# Nanobody mutations against an Asp23/Gls24 family protein

The target was an Asp23/Gls24 family envelope stress response protein from Actinomycetes.

Target sequence: MSSDEAPDQAEAVATAVLAVPGVHSLHAGLLGEAATYLPGRRVNGVRLGADDCEVHVVLAWDVPVLETADRVRVAVEPLVAGPVHVTVEDLAPQADQP

Starting nanobody, numbered sequentially along the chain: DVQLVESGGGLVHPGGSLRLSCAASGRTFSIIIMGWFRQAPGKDREFVAAILWSVGITYYADSVQGRFTISRDNDKNSVYLQMNSLKPEDTAVYYCAAASEVVKVTDPEKYSYWGRGTQVTVSS

A model of the two together, with the target as the first chain:
């Protein structure tokens, strides 16, 4: 399987996560351990295992955290074949964004 | 480099339908998101719809949800916007856009490639 010539599944997952209202950004972990490494690029906050998917997010500080994390899980589920684990790494100010 | 060419705009009556097409050429293998934006006179460009290129997941602005459908044809490197139940407030220039990076689908500033636009006019 040649994954280095087409948009990666991790990129689709990351895009879907960012589309969820209340998600500020994706978080690669302190050492970059929560990321997918591709030729010439990195997808923060997504780690695709053999049987599962981890997503790591920063949420806006004023959102319902558990509900927003669940919406992230639901948004990612159709893109992957196994359970989706959502980690909220941090909260960030996202005031006044449209 | 990616080039985008829109077609299918025109004049229709309220309640009518149009189908817009956008053909992509060039380095299309790098595209992550294809989307449609629109701009009415005197207003900012606004998000209409987007599709994740590789997996076909779609997103819609609230104002068009249920009336517009975005789709793609990978063999033709094309996306389509089926617009049904058109209203005068849908009158705008419609732009096709593409991004080769992970970005928020609704943010026009993050799309790197843009077509020239096609006019849609909904008038009685």
């Amino acid at each position: 399987m040649s994954s280095d010539e087409a948009p990666d599944q991790a990129e689709a997952v990351a895009t879907a996560v960012l589309a969820v209202p209340g998600v500020h950004s994706l978080h690669a972990g302190l050492l970059g351990e929560a990321a997918t490494y591709l030729p010439g690029r990195r997808v923060n906050g997504v780690r695709l295992g053999a049987d599962d998917c981890e997503v790591h997010v920063v949420l806006a500080w004023d959102v319902p955290v558990l509900e927003t994390a669940d919406r992230v899980r639901v948004a990612v589920e159709p893109l992957v074949a196994g359970p989706v684990h959502v980690t909220v790494e941090d909260l960030a100010p996202q005031a006044d964004q449209p | 480099d990616v080039q985008l060419v829109e077609s299918g705009g025109g004049l229709v009556h309220p309640g009518g339908s149009l189908r817009l097409s956008c053909a992509a050429s060039g380095r299309t293998f790098s595209i992550i998101i294809m989307g449609w934006f629109r701009q009415a006179p005197g207003k900012d460009r606004e998000f209409v719809a987007a599709i994740l290129w590789s997996v076909g997941i779609t997103y819609y602005a609230d104002s068009v949800q249920g009336r517009f459908t975005i789709s793609r044809d990978n063999d033709k490197n094309s996306v389509y916007l089926q617009m049904n139940s058109l209203k005068p407030e849908d009158t705008a220039v419609y732009y096709c856009a593409a991004a080769s990076e992970v970005v928020k689908v609704t943010d026009p500033e993050k799309y790197s490639y843009w077509g020239r636009g096609t006019q849609v006019t909904v008038s009685s």

Nothing was measured at the bench; all structures and outcomes here are computed predictions.

## CDR1 and the target's N-terminal loop

The first variant combined S30H in CDR1 with V103I in CDR3. Binder Ser30 had grazed target Pro7, while Val103 had lightly touched target Thr15 and Leu18. Predicted affinity improved over the starting design, and this variant became the incumbent. His30 extended to target Glu5 as well as Pro7, and Ile103 kept the same light contacts. Such modest changes did not explain the gain or show which mutation supplied it.

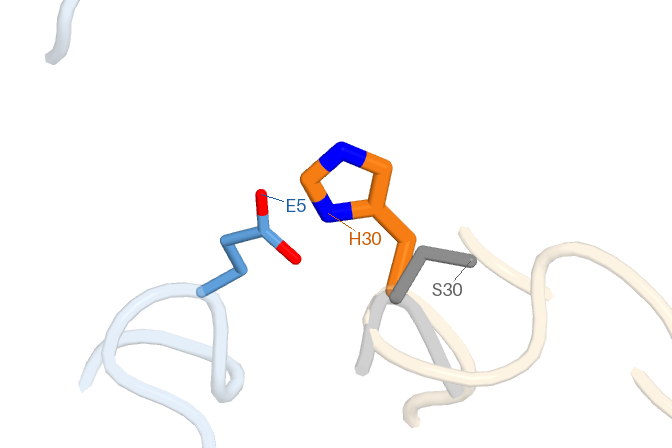
S30H beside target Glu5, with the old side chain gray, the new one orange and target residues blue. The close-ups each come from a single predicted structure, whose polar contacts are dashed; the discussion ignores those that don't recur across predictions.

I32T changed a CDR1 residue that rested against target Pro7 and Glu11. The predicted binding call was a loss. Thr32 only brushed target Glu11 and Arg41, and the pose shifted: binder Ser54 and Val55 met target Asp8, and binder Tyr59 met Thr15, but Val55 and Ile57 left target Leu79. The smaller, more polar threonine probably could not replace isoleucine's hydrophobic contact with the proline ring.

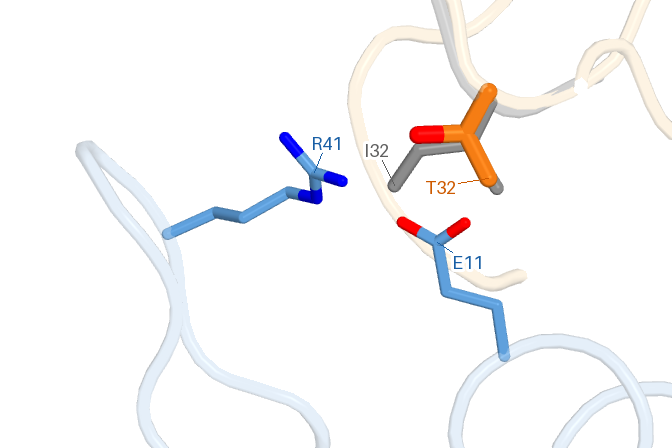
I32T with target Glu11 and Arg41, the old binder overlaid on the new pose.

## CDR2 and the helix face

L52I altered the CDR2 leucine that lay against target Thr15. It was predicted to strengthen binding and was carried forward. Ile52 kept Thr15 and added Ala12 and Ala16, on the same face of the target helix. Leucine and isoleucine are isomers, so shape was the likely reason: branching nearer the backbone seemed to spread the side chain better over these small residues.

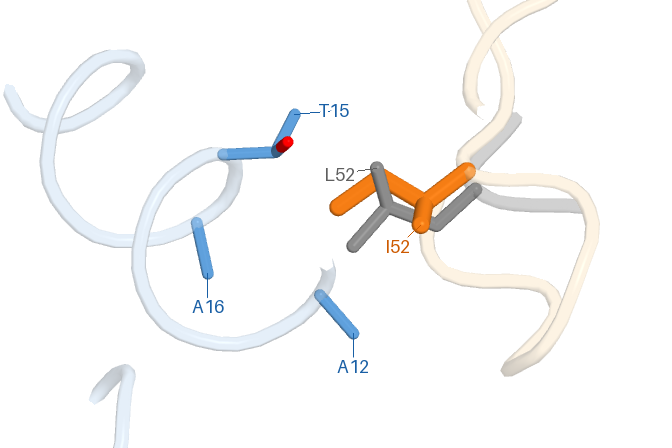
L52I with target Ala12, Thr15 and Ala16.

Next came I52V with Y59G, both in CDR2. Ile52 covered target Ala12, Thr15 and Ala16, and Tyr59 lay over target Ala19. With the pair in place, the target was predicted to be engaged far worse than by the incumbent. No reliable pose emerged. Both mutations removed material facing the same helix, which plausibly left too little surface to hold it.

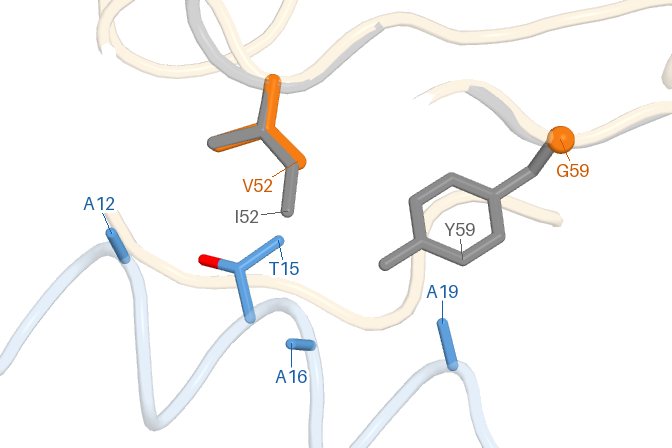
I52V and Y59G overlaid on the earlier design's pose, with target Ala12, Thr15, Ala16 and Ala19.

T28V and Y59W paired a CDR1 threonine lacking any consistent target contact with the tyrosine over target Ala19. Modelled affinity diminished versus the incumbent. Val28 also stayed clear of the target. Trp59 spread across target Thr15, Ala16 and Ala19, but binder Ile52 lost Ala16 and Val55 lost target Leu79. The larger ring may have gained its contacts at its neighbours' expense, though T28V could have contributed.

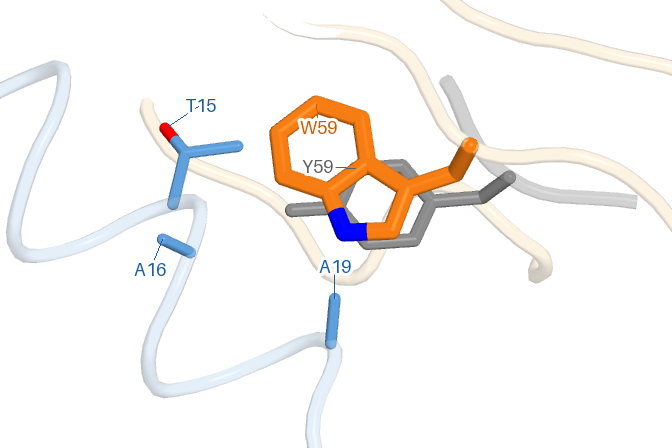
Y59W with target Thr15, Ala16 and Ala19.

## The N-terminal loop and the helix beside it

F29W and I32F enlarged two CDR1 residues: Phe29, which leaned on target Asp4, and Ile32, which met target Pro7 and Glu11. The computed call was a large loss, and the binder could not be placed reliably. Crowding where the target's loop enters its helix was a reasonable guess, but either ring could have been responsible.

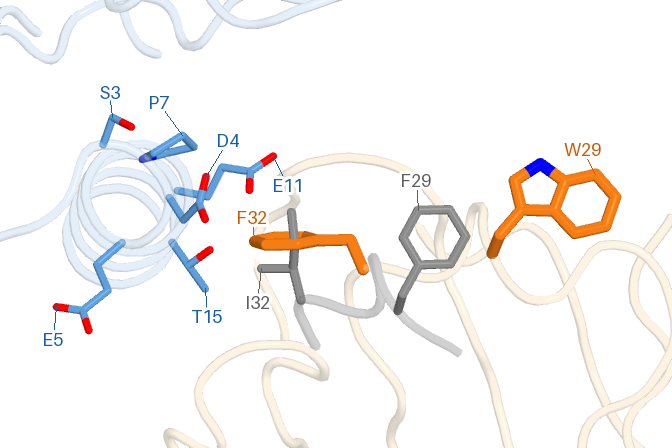
I32F and F29W with target Ser3, Asp4, Glu5, Pro7, Glu11 and Thr15.

F29Y added only a hydroxyl to the binder ring beside target Asp4. It left predicted binding about unchanged, and the incumbent kept Phe29. Tyr29 made no lasting target contact. Since that cost nothing apparent, the Asp4 contact probably mattered little.

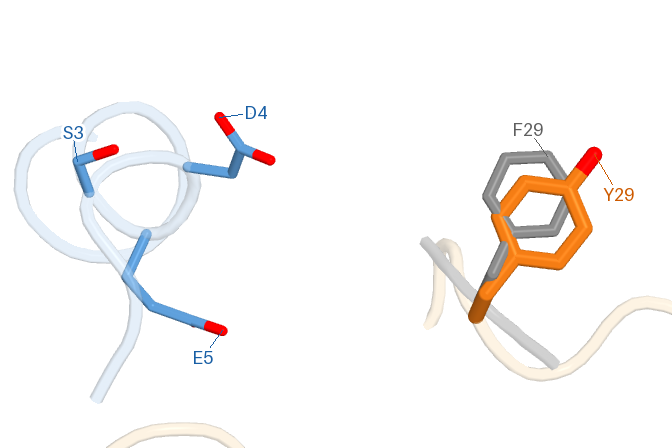
F29Y with target Ser3, Asp4 and Glu5.

S54V changed a CDR2 serine that skimmed target Ala12, and the accompanying V102L changed the CDR3 valine seated against target Glu11 and Ala14. With both in place, modelled engagement was far worse than the incumbent's. There was no trustworthy pose to inspect. Leucine may have been too long for the spot against the helix, although a branched hydrophobe at binder position 54 might also have fitted poorly.

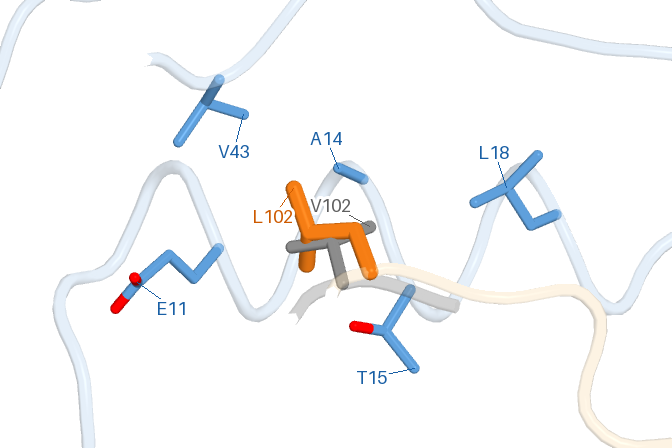
V102L with target Glu11, Ala14, Thr15, Leu18 and Val43.

I52V was then tried alone, trimming the side chain that spanned target Ala12, Thr15 and Ala16. Predicted affinity fell below the incumbent's. Val52 held only Thr15, the pose moved, and binder Val55 lost target Leu79. Branching near the backbone thus seemed insufficient without isoleucine's extra carbon. The loss was milder than with I52V and Y59G together, suggesting that Tyr59 had mattered too.

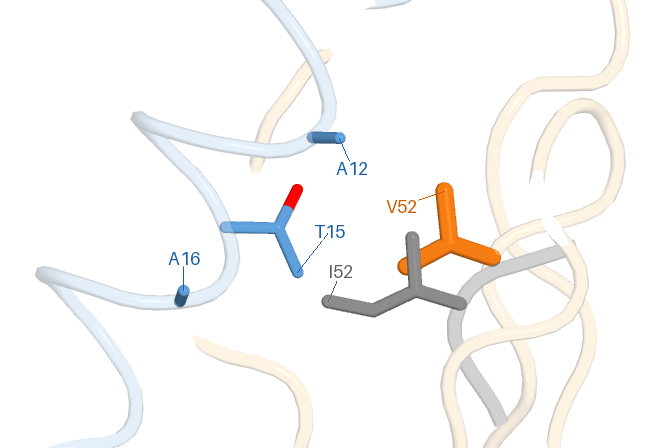
I52V with target Ala12, Thr15 and Ala16.

F29L and Y59L replaced the binder's aromatic rings at target Asp4 and Ala19, respectively. The predicted call was a large loss. Leu29 touched more of the target's loop, reaching Asp4, Glu5 and Ala6, while Leu59 scarcely reached Ala19. The thinner cover over Ala19 was the likelier cause, since a flat ring can shield an alanine on a helix more broadly than leucine can.

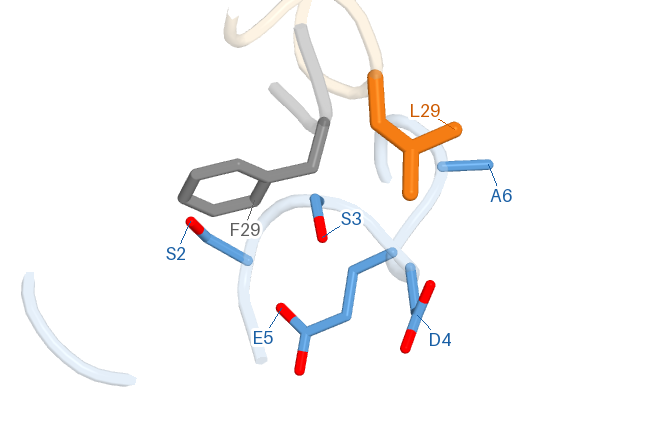
F29L with target Ser2, Ser3, Asp4, Glu5 and Ala6.

## CDR3, the helix and the adjoining backbone

F29L returned, this time with K104R in CDR3. Phe29 still contacted target Asp4, and Lys104 donated a hydrogen bond to the backbone of target Val23. The pair strengthened predicted binding and became the incumbent. Leu29 only grazed target Glu5, whereas Arg104 hydrogen-bonded to the backbone of target Leu18, Val23 and His24. Arginine's broad guanidinium group suits a cluster of carbonyls, making it the likelier contributor, though it was not tested alone. The result also pointed to Y59L as the previous variant's main problem.

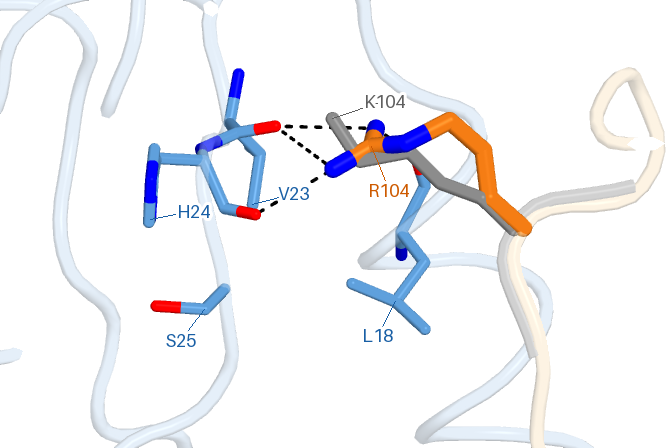
K104R with target Leu18, Val23, His24 and Ser25.

V102I added one carbon to the binder valine against target Glu11 and Ala14. With it in place, the target was engaged worse than by the incumbent, according to the prediction. Ile102 kept both contacts and reached target Val43, and binder Ser54 picked up target Asp8. These added contacts did not explain the loss, although a slight overfilling of the site was possible.

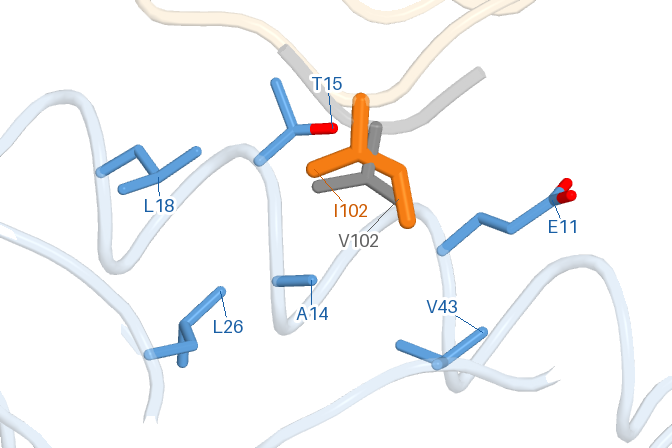
V102I with target Glu11, Ala14, Thr15, Leu18, Leu26 and Val43.

S54N and R104M came together. Binder Ser54 had lightly touched target Pro7 and Ala12, and Arg104 had bonded to the backbone of target Leu18, Val23 and His24. Computed affinity dropped far below the incumbent's, with no dependable pose. Methionine is long, but its side chain cannot donate those hydrogen bonds. That offered a likely explanation without clearing Asn54.

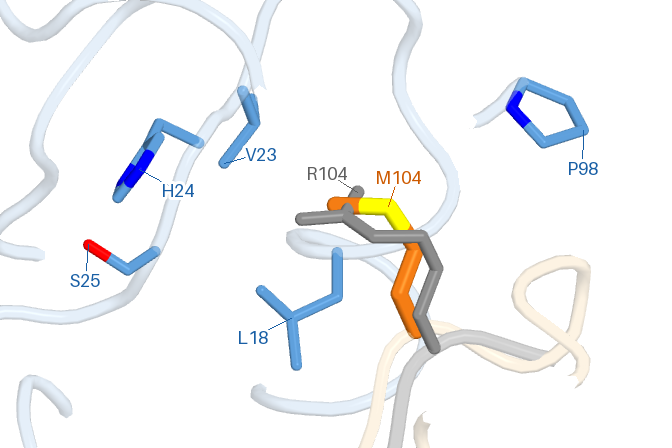
R104M with target Leu18, Val23, His24, Ser25 and Pro98.

L29Y and V102G changed the binder leucine grazing target Glu5 and the valine against target Glu11 and Ala14. The modelled call was a loss. In a shifted pose, Tyr29 brushed target Met1 and Ser2. The backbones of binder Gly102 and Ile103 hydrogen-bonded to target Glu11 and Thr15, respectively, and Arg104 lay against target Leu18. However, binder Ile52 lost target Ala16, and Val55 lost target Ala12. Tyr29 had been tolerated earlier, so removing the valine side chain probably caused the unfavorable reseating.

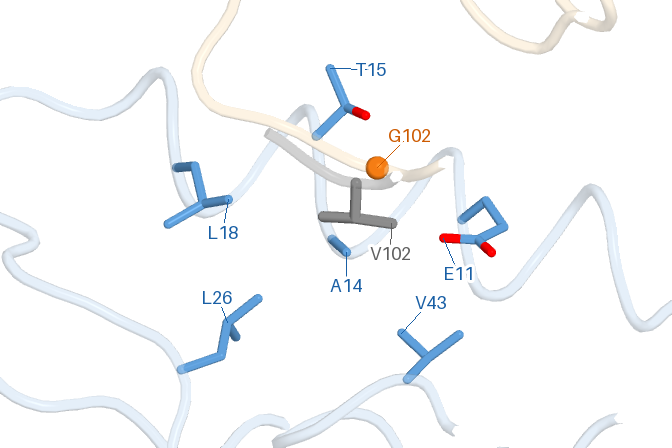
V102G with target Glu11, Ala14, Thr15, Leu18, Leu26 and Val43.

R104N and V105S changed CDR3 neighbours: the arginine bonded to the target backbone at Leu18, Val23 and His24, and a valine just touching target Thr15. The pair was predicted to weaken binding greatly, and no convincing complex formed. Asparagine can donate hydrogen bonds but was probably too short to replace arginine. Serine also removed a hydrophobic side chain, so the blame could not be divided.

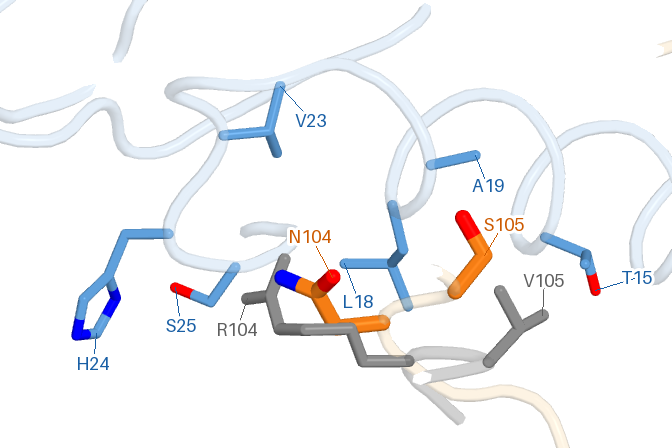
R104N and V105S with target Thr15, Leu18, Ala19, Val23, His24 and Ser25.

## Along the helix from Gln9 to Ala19

I33L altered a CDR1 residue resting on target Thr15, and S54R lengthened the serine that skimmed target Pro7 and Ala12. With these in place, predicted engagement was better than the incumbent's, and both were carried forward. Leu33 kept Thr15. Arg54 lay along target Asp8, Gln9 and Ala12, hydrogen-bonding to Gln9 and the backbone of Pro7. A long, positive donor seemed well suited to this acidic region at the start of the helix, although I33L may have shared the credit.

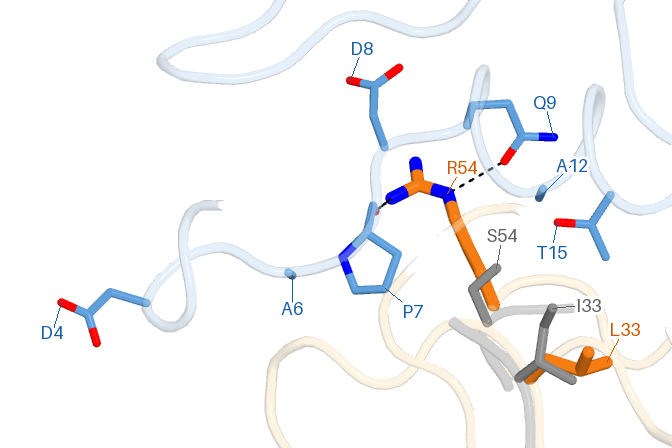
S54R and I33L with target Asp4, Ala6, Pro7, Asp8, Gln9, Ala12 and Thr15.

L33H and S100Y changed the binder leucine on target Thr15 and a CDR3 serine with no stable target contact. Predicted affinity diminished sharply versus the incumbent. His33 stayed against Thr15 and hydrogen-bonded to it, while Tyr100 found no steady partner. The pose shifted, pulling binder Ile32 off target Pro7 and Ile52 off Ala16, and bringing Val55 onto target Asp8. Arg54 traded its Pro7 hydrogen bond for a salt bridge with target Glu11, but ended up near the like-charged target Arg41. The new polar bonds apparently could not make up for the disturbed fit, whichever mutation caused it.

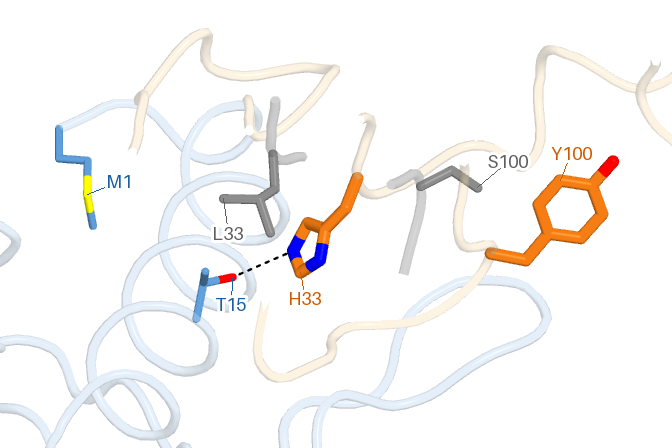
L33H and S100Y with target Met1 and Thr15.

Y59W and V105T changed two binder residues that both now sat against target Ala19. The computed call was a large loss, without a credible pose. Trp59 had already featured in a milder loss. Threonine is shaped much like valine, so putting its hydroxyl against the alanine methyl may have added a penalty, though the incumbent had also changed since then.

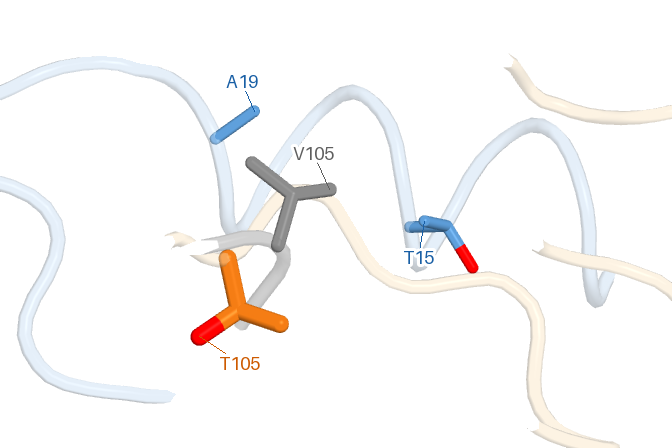
V105T overlaid on the earlier design's pose, with target Thr15 and Ala19.

Y59E and V102R put charges in place of the binder tyrosine over target Ala19 and the valine against target Glu11 and Ala14. They were predicted to weaken binding severely, and the binder's position could not be resolved. Arginine near Glu11 might look attractive, but both mutations brought charged groups to alanine surfaces, where giving up their water would probably be costly.

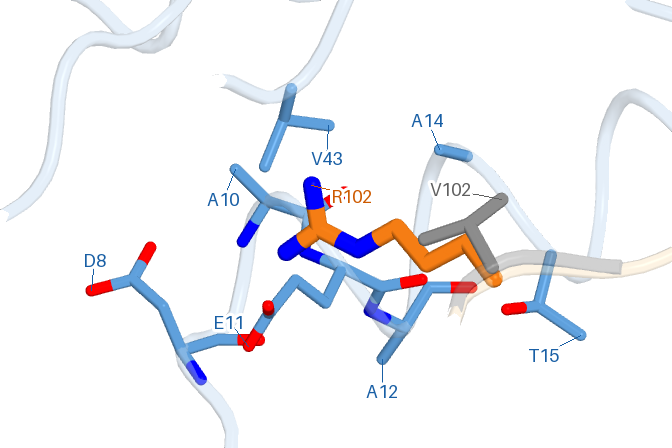
V102R overlaid on the earlier design's pose, with target Asp8, Ala10, Glu11, Ala12, Ala14, Thr15 and Val43.

## The whole interface

The best design carried F29L, S30H, I33L, L52I, S54R, V103I and K104R. Its predicted binding was far better than the starting design's, and its interface was modelled with confidence.

Final sequence: DVQLVESGGGLVHPGGSLRLSCAASGRTLHIILMGWFRQAPGKDREFVAAIIWRVGITYYADSVQGRFTISRDNDKNSVYLQMNSLKPEDTAVYYCAAASEVIRVTDPEKYSYWGRGTQVTVSS

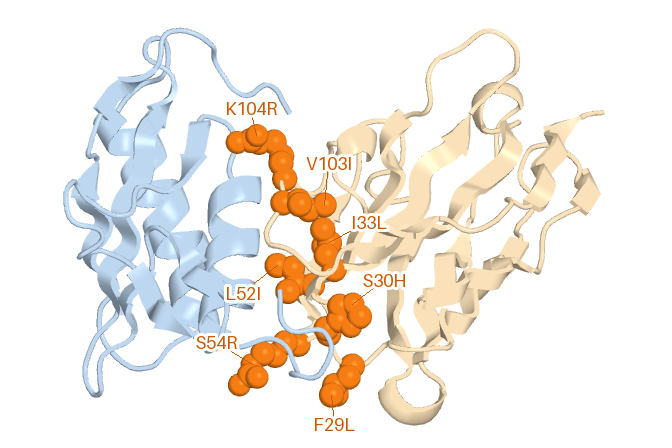
The final complex, with the target pale blue, the binder pale orange and side chains that differ from the start shown as orange spheres.

The predictions favored closely fitted, mostly hydrophobic side chains along the target's Glu11 to Ala19 helix. The clearest preferences, from single mutations, were binder Ile52 over target Ala12, Thr15 and Ala16, Ile32 against Pro7 and Glu11, and Val102 against Glu11 and Ala14. Paired mutations also supported an aliphatic residue at binder position 33 on target Thr15, and Tyr59 and Val105 over target Ala19. Binder Val55 and Ile57, never mutated, covered target Leu79, and several poorer variants lost some of that contact.

At the ends of the helix, the predictions favored long hydrogen-bond donors, though neither was tested alone. Binder Arg54 bonded to target Gln9 and the Pro7 backbone. In the final model, Arg104 bonded to the backbone of target Val23 and His24 and lay against Asp96. Binder His30 bonded to the backbone of target Ser3, while position 29 nearby appeared tolerant.

The changes to avoid, on these predictions, were shrinking positions 32 or 52, resizing Val102, replacing Tyr59, shortening Arg104 or removing its donors, and putting polar or charged groups on the helix's small nonpolar surfaces. Extra contacts alone were a poor guide, especially when they came at the expense of the existing fit along the helix.